Engineer: The target is a molybdopterin oxidoreductase from Eubacteriales, possibly just one domain: MKELICIVCPKGCHLKVDEENGCAVTGNGCPRGAEYGKNELLHPTRVLTSTVKVAGGLHRRLPVKTSAPIPKGMLFEAVRLLDEVRLEAPVKAGQVVVPNVLGTGADIVATRSMEKAR

The starting binder is a nanobody: QVQLVESGGGLVQAGGSLRLSCAASRSTDLVVRMGWYRQAPGKQRELVADIYLFGTTNYADSVKGRFTIARDNAKNTAYLQMNSLKPEDTAVYYCNAQTVGYKNENLWGQGTQVTVSS

Predicted structure:
Amino acid sequence: MKELICIVCPKGCHLKVDEENGCAVTGNGCPRGAEYGKNELLHPTRVLTSTVKVAGGLHRRLPVKTSAPIPKGMLFEAVRLLDEVRLEAPVKAGQVVVPNVLGTGADIVATRSMEKAR
Amino acid sequence: QVQLVESGGGLVQAGGSLRLSCAASRSTDLVVRMGWYRQAPGKQRELVADIYLFGTTNYADSVKGRFTIARDNAKNTAYLQMNSLKPEDTAVYYCNAQTVGYKNENLWGQGTQVTVSS
């Protein structure tokens, strides 16, 4: 039995999802909550936040995030990939750092700008 | 300038195998993704397979179990092993590579004809 909070309606229902019974959902206040609970257990996704190296900037690393949630099982590989990325200043907030990361349809984007040093 | 050097391809009978290679020579940026697209006459270009730096792969449904993509990161080279070839695999196969870093680029090879006779 897994427990999670429904985010599809304002009630924030406390869901219980029975992995051993076809991912049956209880605690939902509406039909969409049942579908959310099943999908979240079967296909968990997360927004990843991390940093990448920057050459020639005011700081050595720049904060980045995924533009949309990506499969939870891909987070480790995404972080490992980001450790190899090196940008060159200047960088604009919102700039795409890695397009379509790991084939997910989401991008890695800069969350802040960074100007050149010097 | 980064160039994609493609090799492999040709004419083969149905049931046969071919191996395509693609090297991203002279790249100073990180090659985060390599892969192949194909375009048959009268059809749109479609993804065949791709591979990311640390091993995440994606395959078109039509080639799963028959094609295998791999990469050698030391050589920035990808390989597409194509087994159990069918006439419908006949197409021009284009190597594609994505670099990130000081300059994000989406690079295409010149294309390699693969013809599978019945």
């Amino acid at each position: 039995m897994k427990e999670l909070i429904c985010i599809v309606c304002p009630k924030g229902c406390h869901l219980k999802v029975d992995e051993e019974n076809g991912c049956a959902v209880t605690g939902n206040g509406c039909p969409r909550g049942a579908e959310y609970g099943k999908n979240e257990l079967l296909h968990p996704t997360r927004v990843l936040t991390s940093t990448v190296k920057v050459a020639g900037g005011l700081h050595r690393r720049l904060p980045v995030k995924t533009s949309a949630p990506i499969p939870k099982g891909m987070l480790f590989e995404a972080v490992r990939l980001l450790d190899e990325v090196r940008l060159e200043a200047p960088v604009k907030a919102g700039q795409v750092v890695v397009p379509n990361v790991l084939g997910t349809g989401a991008d890695i984007v800069a969350t802040r700008s960074m100007e050149k040093a010097r | 300038q980064v160039q994609l050097v493609e090799s492999g391809g040709g004419l083969v009978q149905a049931g046969g195998s071919l191996r395509l290679s693609c090297a991203a020579s002279r790249s100073t940026d990180l090659v985060v993704r390599m892969g192949w697209y194909r375009q048959a006459p009268g059809k749109q270009r479609e993804l065949v397979a791709d591979i990311y730096l640390f091993g995440t792969t994606n395959y078109a449904d039509s080639v799963k179990g028959r094609f295998t993509i791999a990469r050698d990161n030391a050589k920035n080279t990808a390989y597409l092993q194509m087994n159990s070839l069918k006439p419908e695999d006949t197409a021009v196969y284009y190597c594609n590579a994505q670099t990130v870093g000081y300059k994000n680029e989406n690079l295409w090879g010149q294309g390699t004809q693969v013809t599978v006779s019945s």

What is the site like?

Analyst: The target presents a helical stretch with M74, E77, R80, L81 and E84, a strand from R86 to E88, and a largely hydrophobic loop from V96 to G103. The binder's CDR1 and CDR2 mainly face the helix, while CDR3 meets the strand and loop. Numbering is sequential along each chain, rather than by an antibody scheme. All structures and binding effects here come from computation, not measurement.

Engineer: What happens with Y52R, T56K and V100I together?

Analyst: Predicted affinity falls sharply, and the model cannot place the mutant reliably. In the incumbent's CDR2, Y52 hydrogen-bonds to the backbone of target N100 and G103, and T56 to target E77. In CDR3, V100 rests against target V85 and V98. With all three changed, none can be singled out.

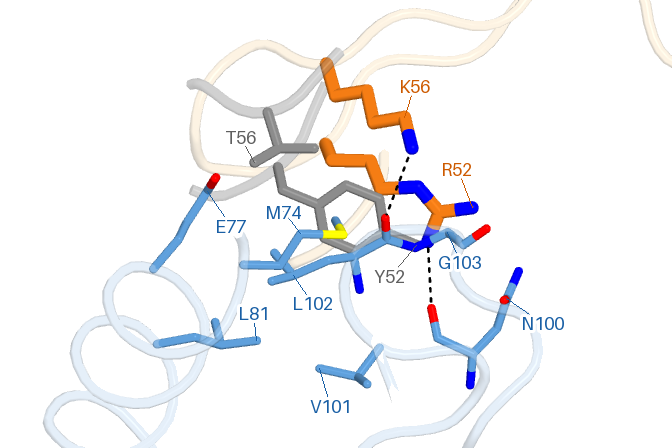
Y52R and T56K near target E77, L102 and G103, with old side chains gray, new ones orange and target residues blue. The close-ups each come from a single predicted structure, whose polar contacts are dashed; the text goes by what most predictions agree on, which may be fewer bonds.

Engineer: And F54L, in CDR2?

Analyst: It is predicted to bind far worse, with no dependable docking. F54 lies across target E77, R80, L81 and E84. Leucine is also hydrophobic, but probably cannot cover that helical surface as a flat ring does.

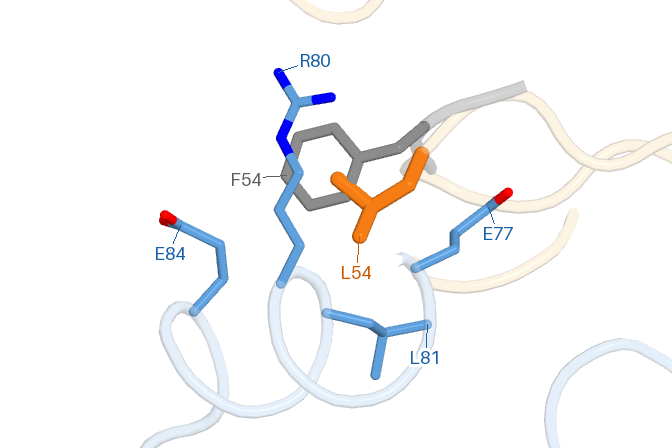
F54L laid onto the incumbent's pose, beside target E77, R80, L81 and E84.

Engineer: What about G101I, in CDR3?

Analyst: It ranks much lower, and its placement is uncertain. G101 only grazes target R86 and L87. A branched side chain may crowd that strand, or the loop may need glycine's backbone freedom.

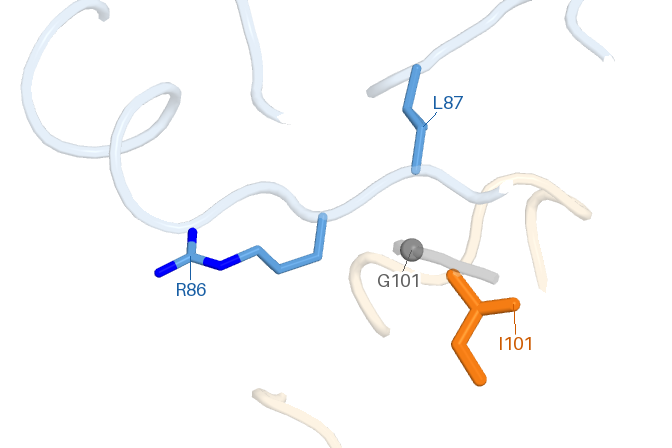
G101I beside target R86 and L87.

Engineer: How does Y52G fare?

Analyst: It is predicted to destabilize the complex severely, and no convincing arrangement emerges. Glycine removes both the hydrogen-bonding hydroxyl and the ring that lies against target L102 and G103, so this position seems to need some side chain reaching the target's loop.

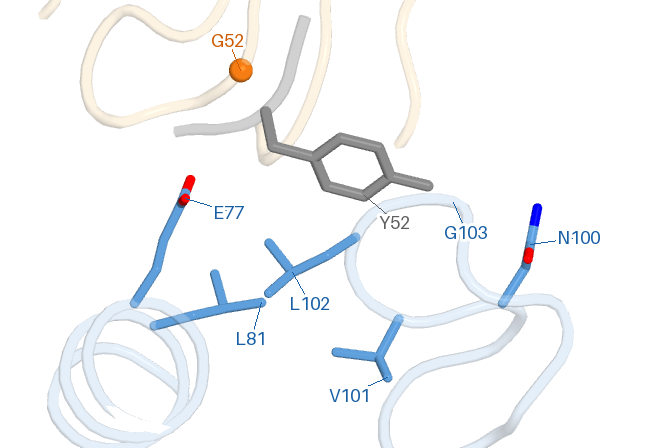
Y52G near target N100, L102 and G103.

Engineer: And T56N?

Analyst: Predicted affinity falls. T56 hydrogen-bonds to target E77 through both backbone and side chain, and touches target L102. Asparagine trades these contacts for a bond to that leucine's backbone, while binder Y52 loses its bonds to the target backbone. Letting go of E77 plausibly contributes.

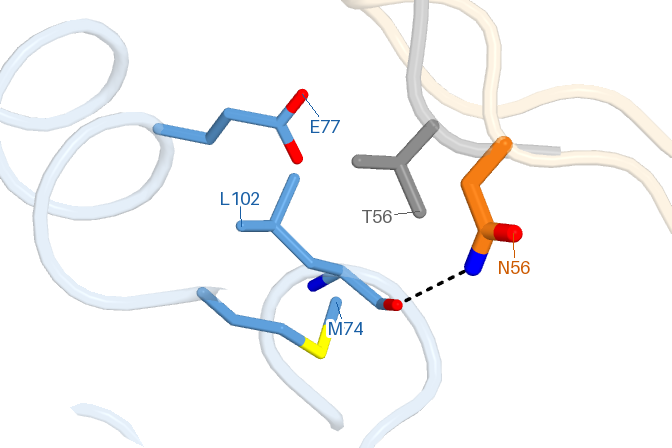
T56N among target M74, E77 and L102.

Engineer: What do Y52F, G55S and Y102G do?

Analyst: This mutant ranks higher and becomes the incumbent. F52 stays against target L102 and G103 without tyrosine's hydrogen bonds. In CDR2, G55 only brushes target E77, whereas S55 hydrogen-bonds to it through backbone and side chain. In CDR3, G102 gives up most of tyrosine's contact with target E88. The new bonds may outweigh the losses, but no mutation is isolated.

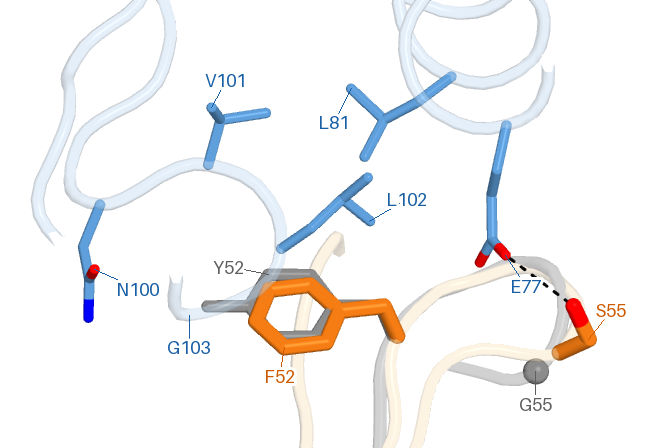
Y52F and G55S near target E77, L102 and G103.

Engineer: On that background, what about T56R?

Analyst: It is predicted to stabilize the complex, and is carried forward. Threonine's hydrogen bonds give way to a salt bridge with target E77, and the long side chain lies along target M74 and E77. Binder S55 loses its backbone bond, but charge pairing and added reach apparently compensate.

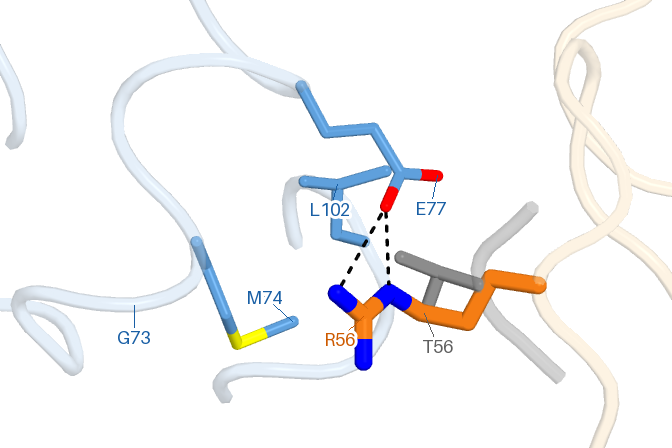
T56R beside target M74, E77 and L102.

Engineer: How about F52V, F54E and Q98L?

Analyst: By the model, this mutant is far less likely to bind, and it has no trustworthy pose. The incumbent's rings at 52 and 54 touch target L102 and R80 respectively, and Q98 in CDR3 hydrogen-bonds to the backbone of target P99. Leucine cannot make that bond, and glutamate could be repelled by the helix's acidic residues, though the effects are inseparable.

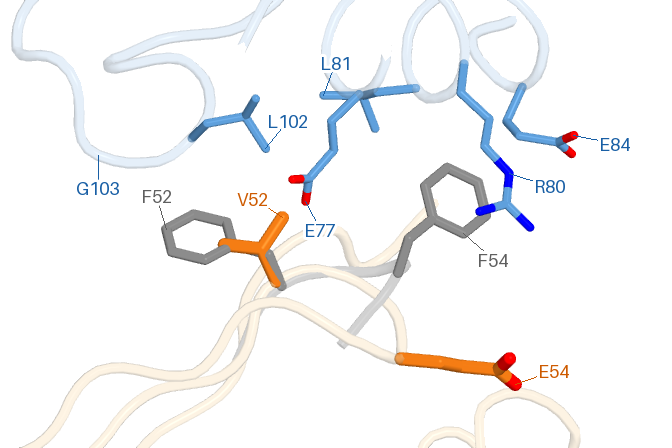
F52V and F54E laid onto the incumbent's pose, near target E77, R80, E84 and L102.

Engineer: And L30K, F54Y and N104S?

Analyst: The mutant ranks far lower. In CDR1, K30 keeps leucine's contact with target E84 but loses V85. Y54 still meets target R80. In CDR3, S104 touches target V98, giving up asparagine's bond to the backbone of target V96 and its contact with P99. The shorter serine may not reach, but any of the three could be responsible.

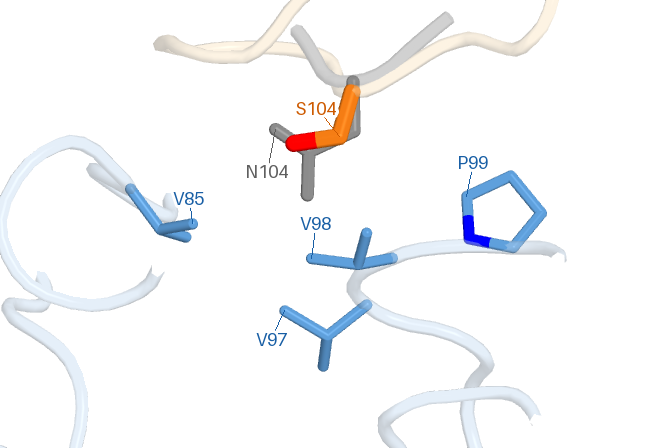
N104S near target V97, V98 and P99, with the old binder laid onto the new pose.

Engineer: What comes of L30H, F52H and F54Q?

Analyst: Predicted affinity drops steeply, with no reliable geometry to inspect. Three hydrophobic side chains, which touch target E84 and V85, L102, and R80, all become more polar. Poorer burial is a reasonable guess for the set.

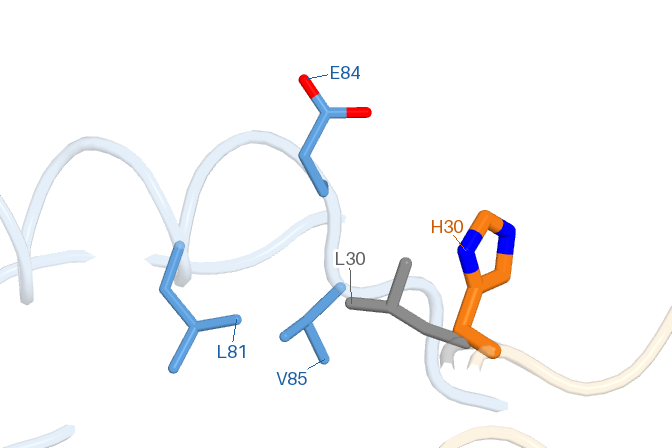
L30H laid onto the incumbent's pose, beside target L81, E84 and V85.

Engineer: What about V32N, V100A and N104G?

Analyst: They are predicted to destabilize the complex greatly, leaving the docking unresolved. V32 in CDR1 touches target L81, V100 touches target V98, and N104 bonds to the target backbone at V96. The mutant has less hydrophobic surface and no amide at 104, which may cost several anchors at once.

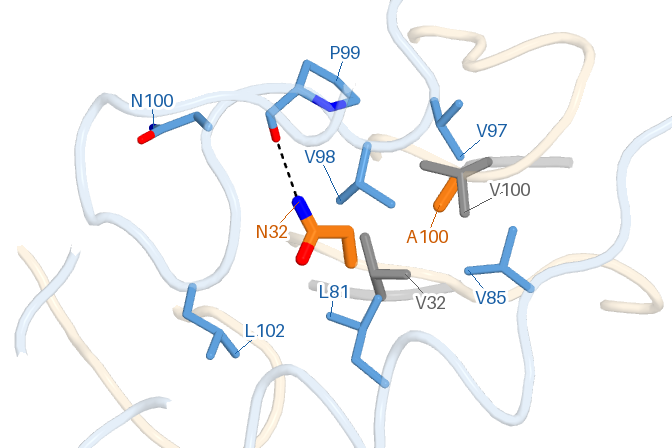
V100A and V32N near target L81, V85 and V98.

Engineer: And R56Y, V100I and N104Q?

Analyst: This combination is predicted to bind much worse, and the model settles on no credible pose. Tyrosine cannot form R56's salt bridge to target E77. The other mutations each add a carbon beside the target's V96 to P99 stretch, which could upset a close fit.

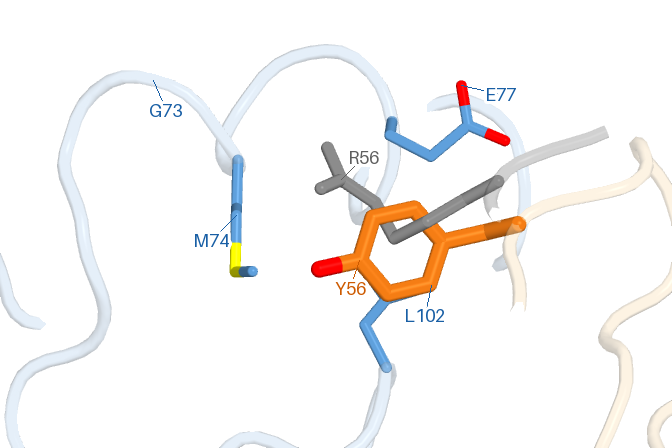
R56Y beside target M74, E77 and L102.

Engineer: How do L53I, Q98N and G101V fare?

Analyst: They rank far lower, and the binder shifts position. In CDR2, L53 rests on target L81 and E84, but I53 finds no lasting contact. N98 touches target P99 without glutamine's hydrogen bond, and V101 now presses on target R86. New contacts appear elsewhere, while binder L30 leaves target V85 and binder V100 leaves target V98. Bulk at 101 may again be unwelcome, though it is not isolated here.

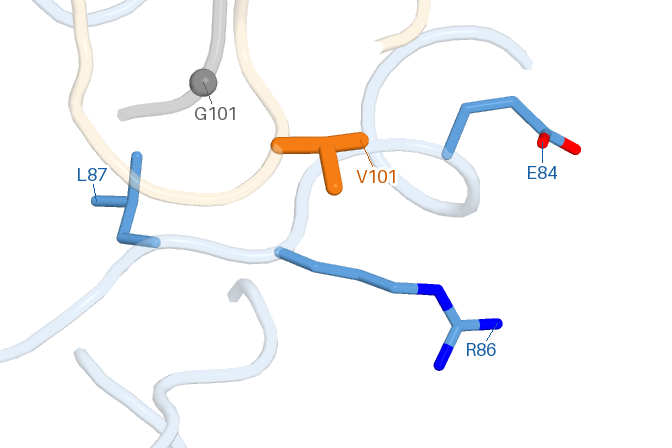
G101V beside target E84, R86 and L87.

Engineer: What do V32A, F52Q and G102K do?

Analyst: Predicted affinity rises, making this the incumbent. A32 retains only a glancing contact with target L81. Q52 still lies against target L102, so a ring is not required there. K102 reaches target E88, where a positive charge should suit, although no salt bridge is modelled. Binder N104 gains a bond to the backbone of target V97, while Q98 swaps its hydrogen bond for simple contact with target P99. The credit belongs to the set.

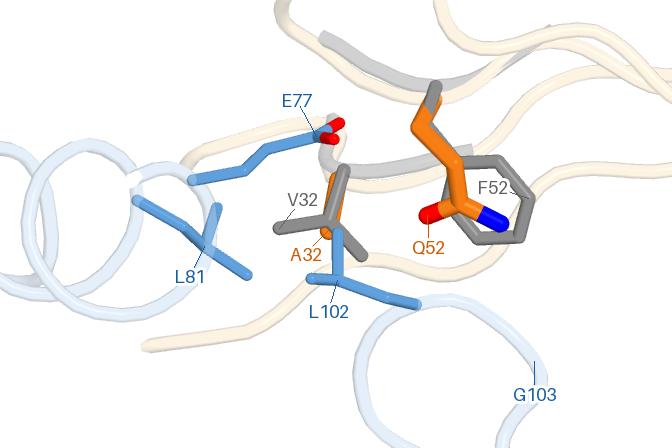
F52Q and V32A near target L81, L102 and G103.

Engineer: And F54G on that background?

Analyst: It is much less likely to bind, by the model, and cannot be docked with confidence. Glycine removes the ring that leans on target R80. As with leucine, the result suggests a need for a broad aromatic face.

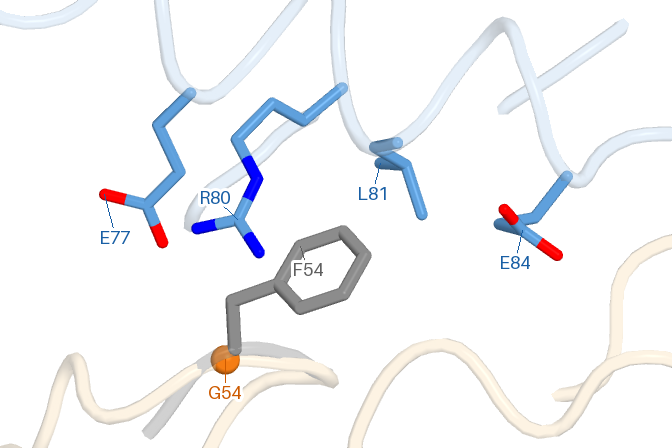
F54G laid onto the incumbent's pose, beside target E77, R80, L81 and E84.

Engineer: What about Q98R?

Analyst: It is predicted to bind far worse. Glutamine and arginine both touch target P99, so the contacts do not explain the drop.

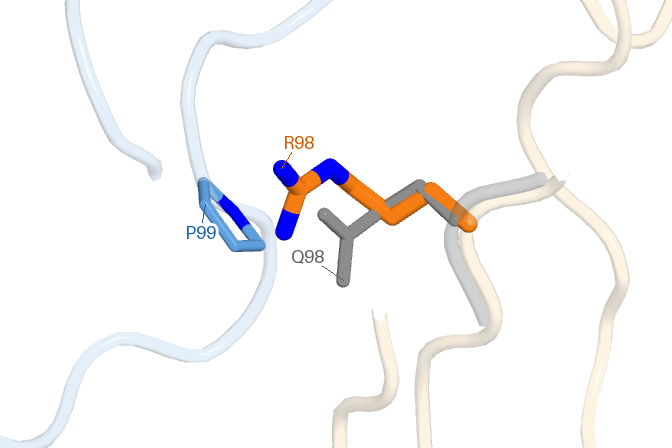
Q98R beside target P99.

Engineer: And L30N?

Analyst: Predicted affinity falls a long way. Asparagine hydrogen-bonds to target E84 but gives up leucine's snug contact with E84 and V85. The binder shifts, with Q52 leaving target L102 and L53 leaving target L81 and E84. The leucine probably helps seat the whole interface.

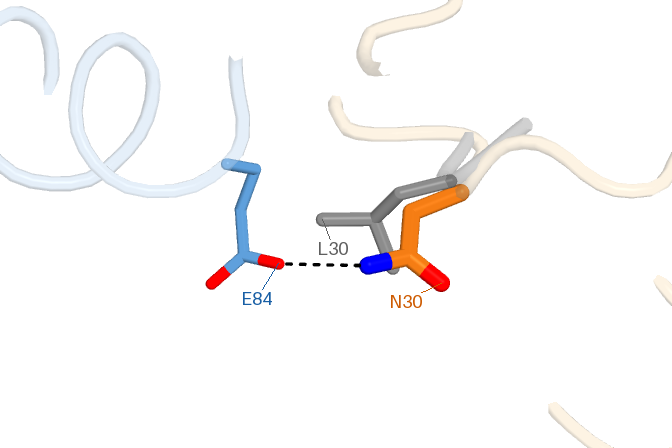
L30N beside target E84, with the old binder laid onto the new pose.

Engineer: Which design comes out best?

Analyst: The one carrying V32A, Y52Q, G55S, T56R and Y102K. It ranks far higher than the start, and its predicted interface is confident: QVQLVESGGGLVQAGGSLRLSCAASRSTDLVARMGWYRQAPGKQRELVADIQLFSRTNYADSVKGRFTIARDNAKNTAYLQMNSLKPEDTAVYYCNAQTVGKKNENLWGQGTQVTVSS

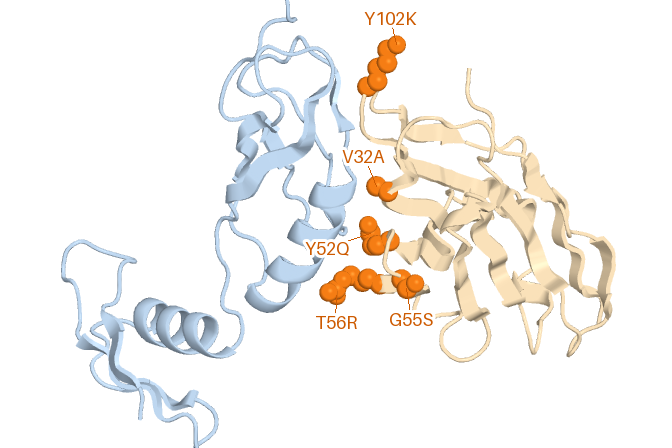
The final complex, with the target pale blue, the binder pale orange and side chains that differ from the start as orange spheres.

Engineer: So what does this target want from a binder?

Analyst: Along the target's helix, the predictions favor leucine at binder position 30 against E84 and V85, phenylalanine at 54 against R80, and arginine at 56 pairing with E77. At the target's loop, they favor a side chain at 52 that reaches L102, with glutamine or phenylalanine both accommodated, and glutamine at 98 beside P99. Glycine suits 101, next to the target's strand.

The best design also uses L53 on the target's helix, V100 on target V98, K102 on target E88, and N104 bonding to the backbone of target V96 and V97, though these positions are only varied in combinations. The predictions argue against losing the ring at 54, glycine at 52, asparagine at 30 or 56, arginine at 98, and branched bulk at 101.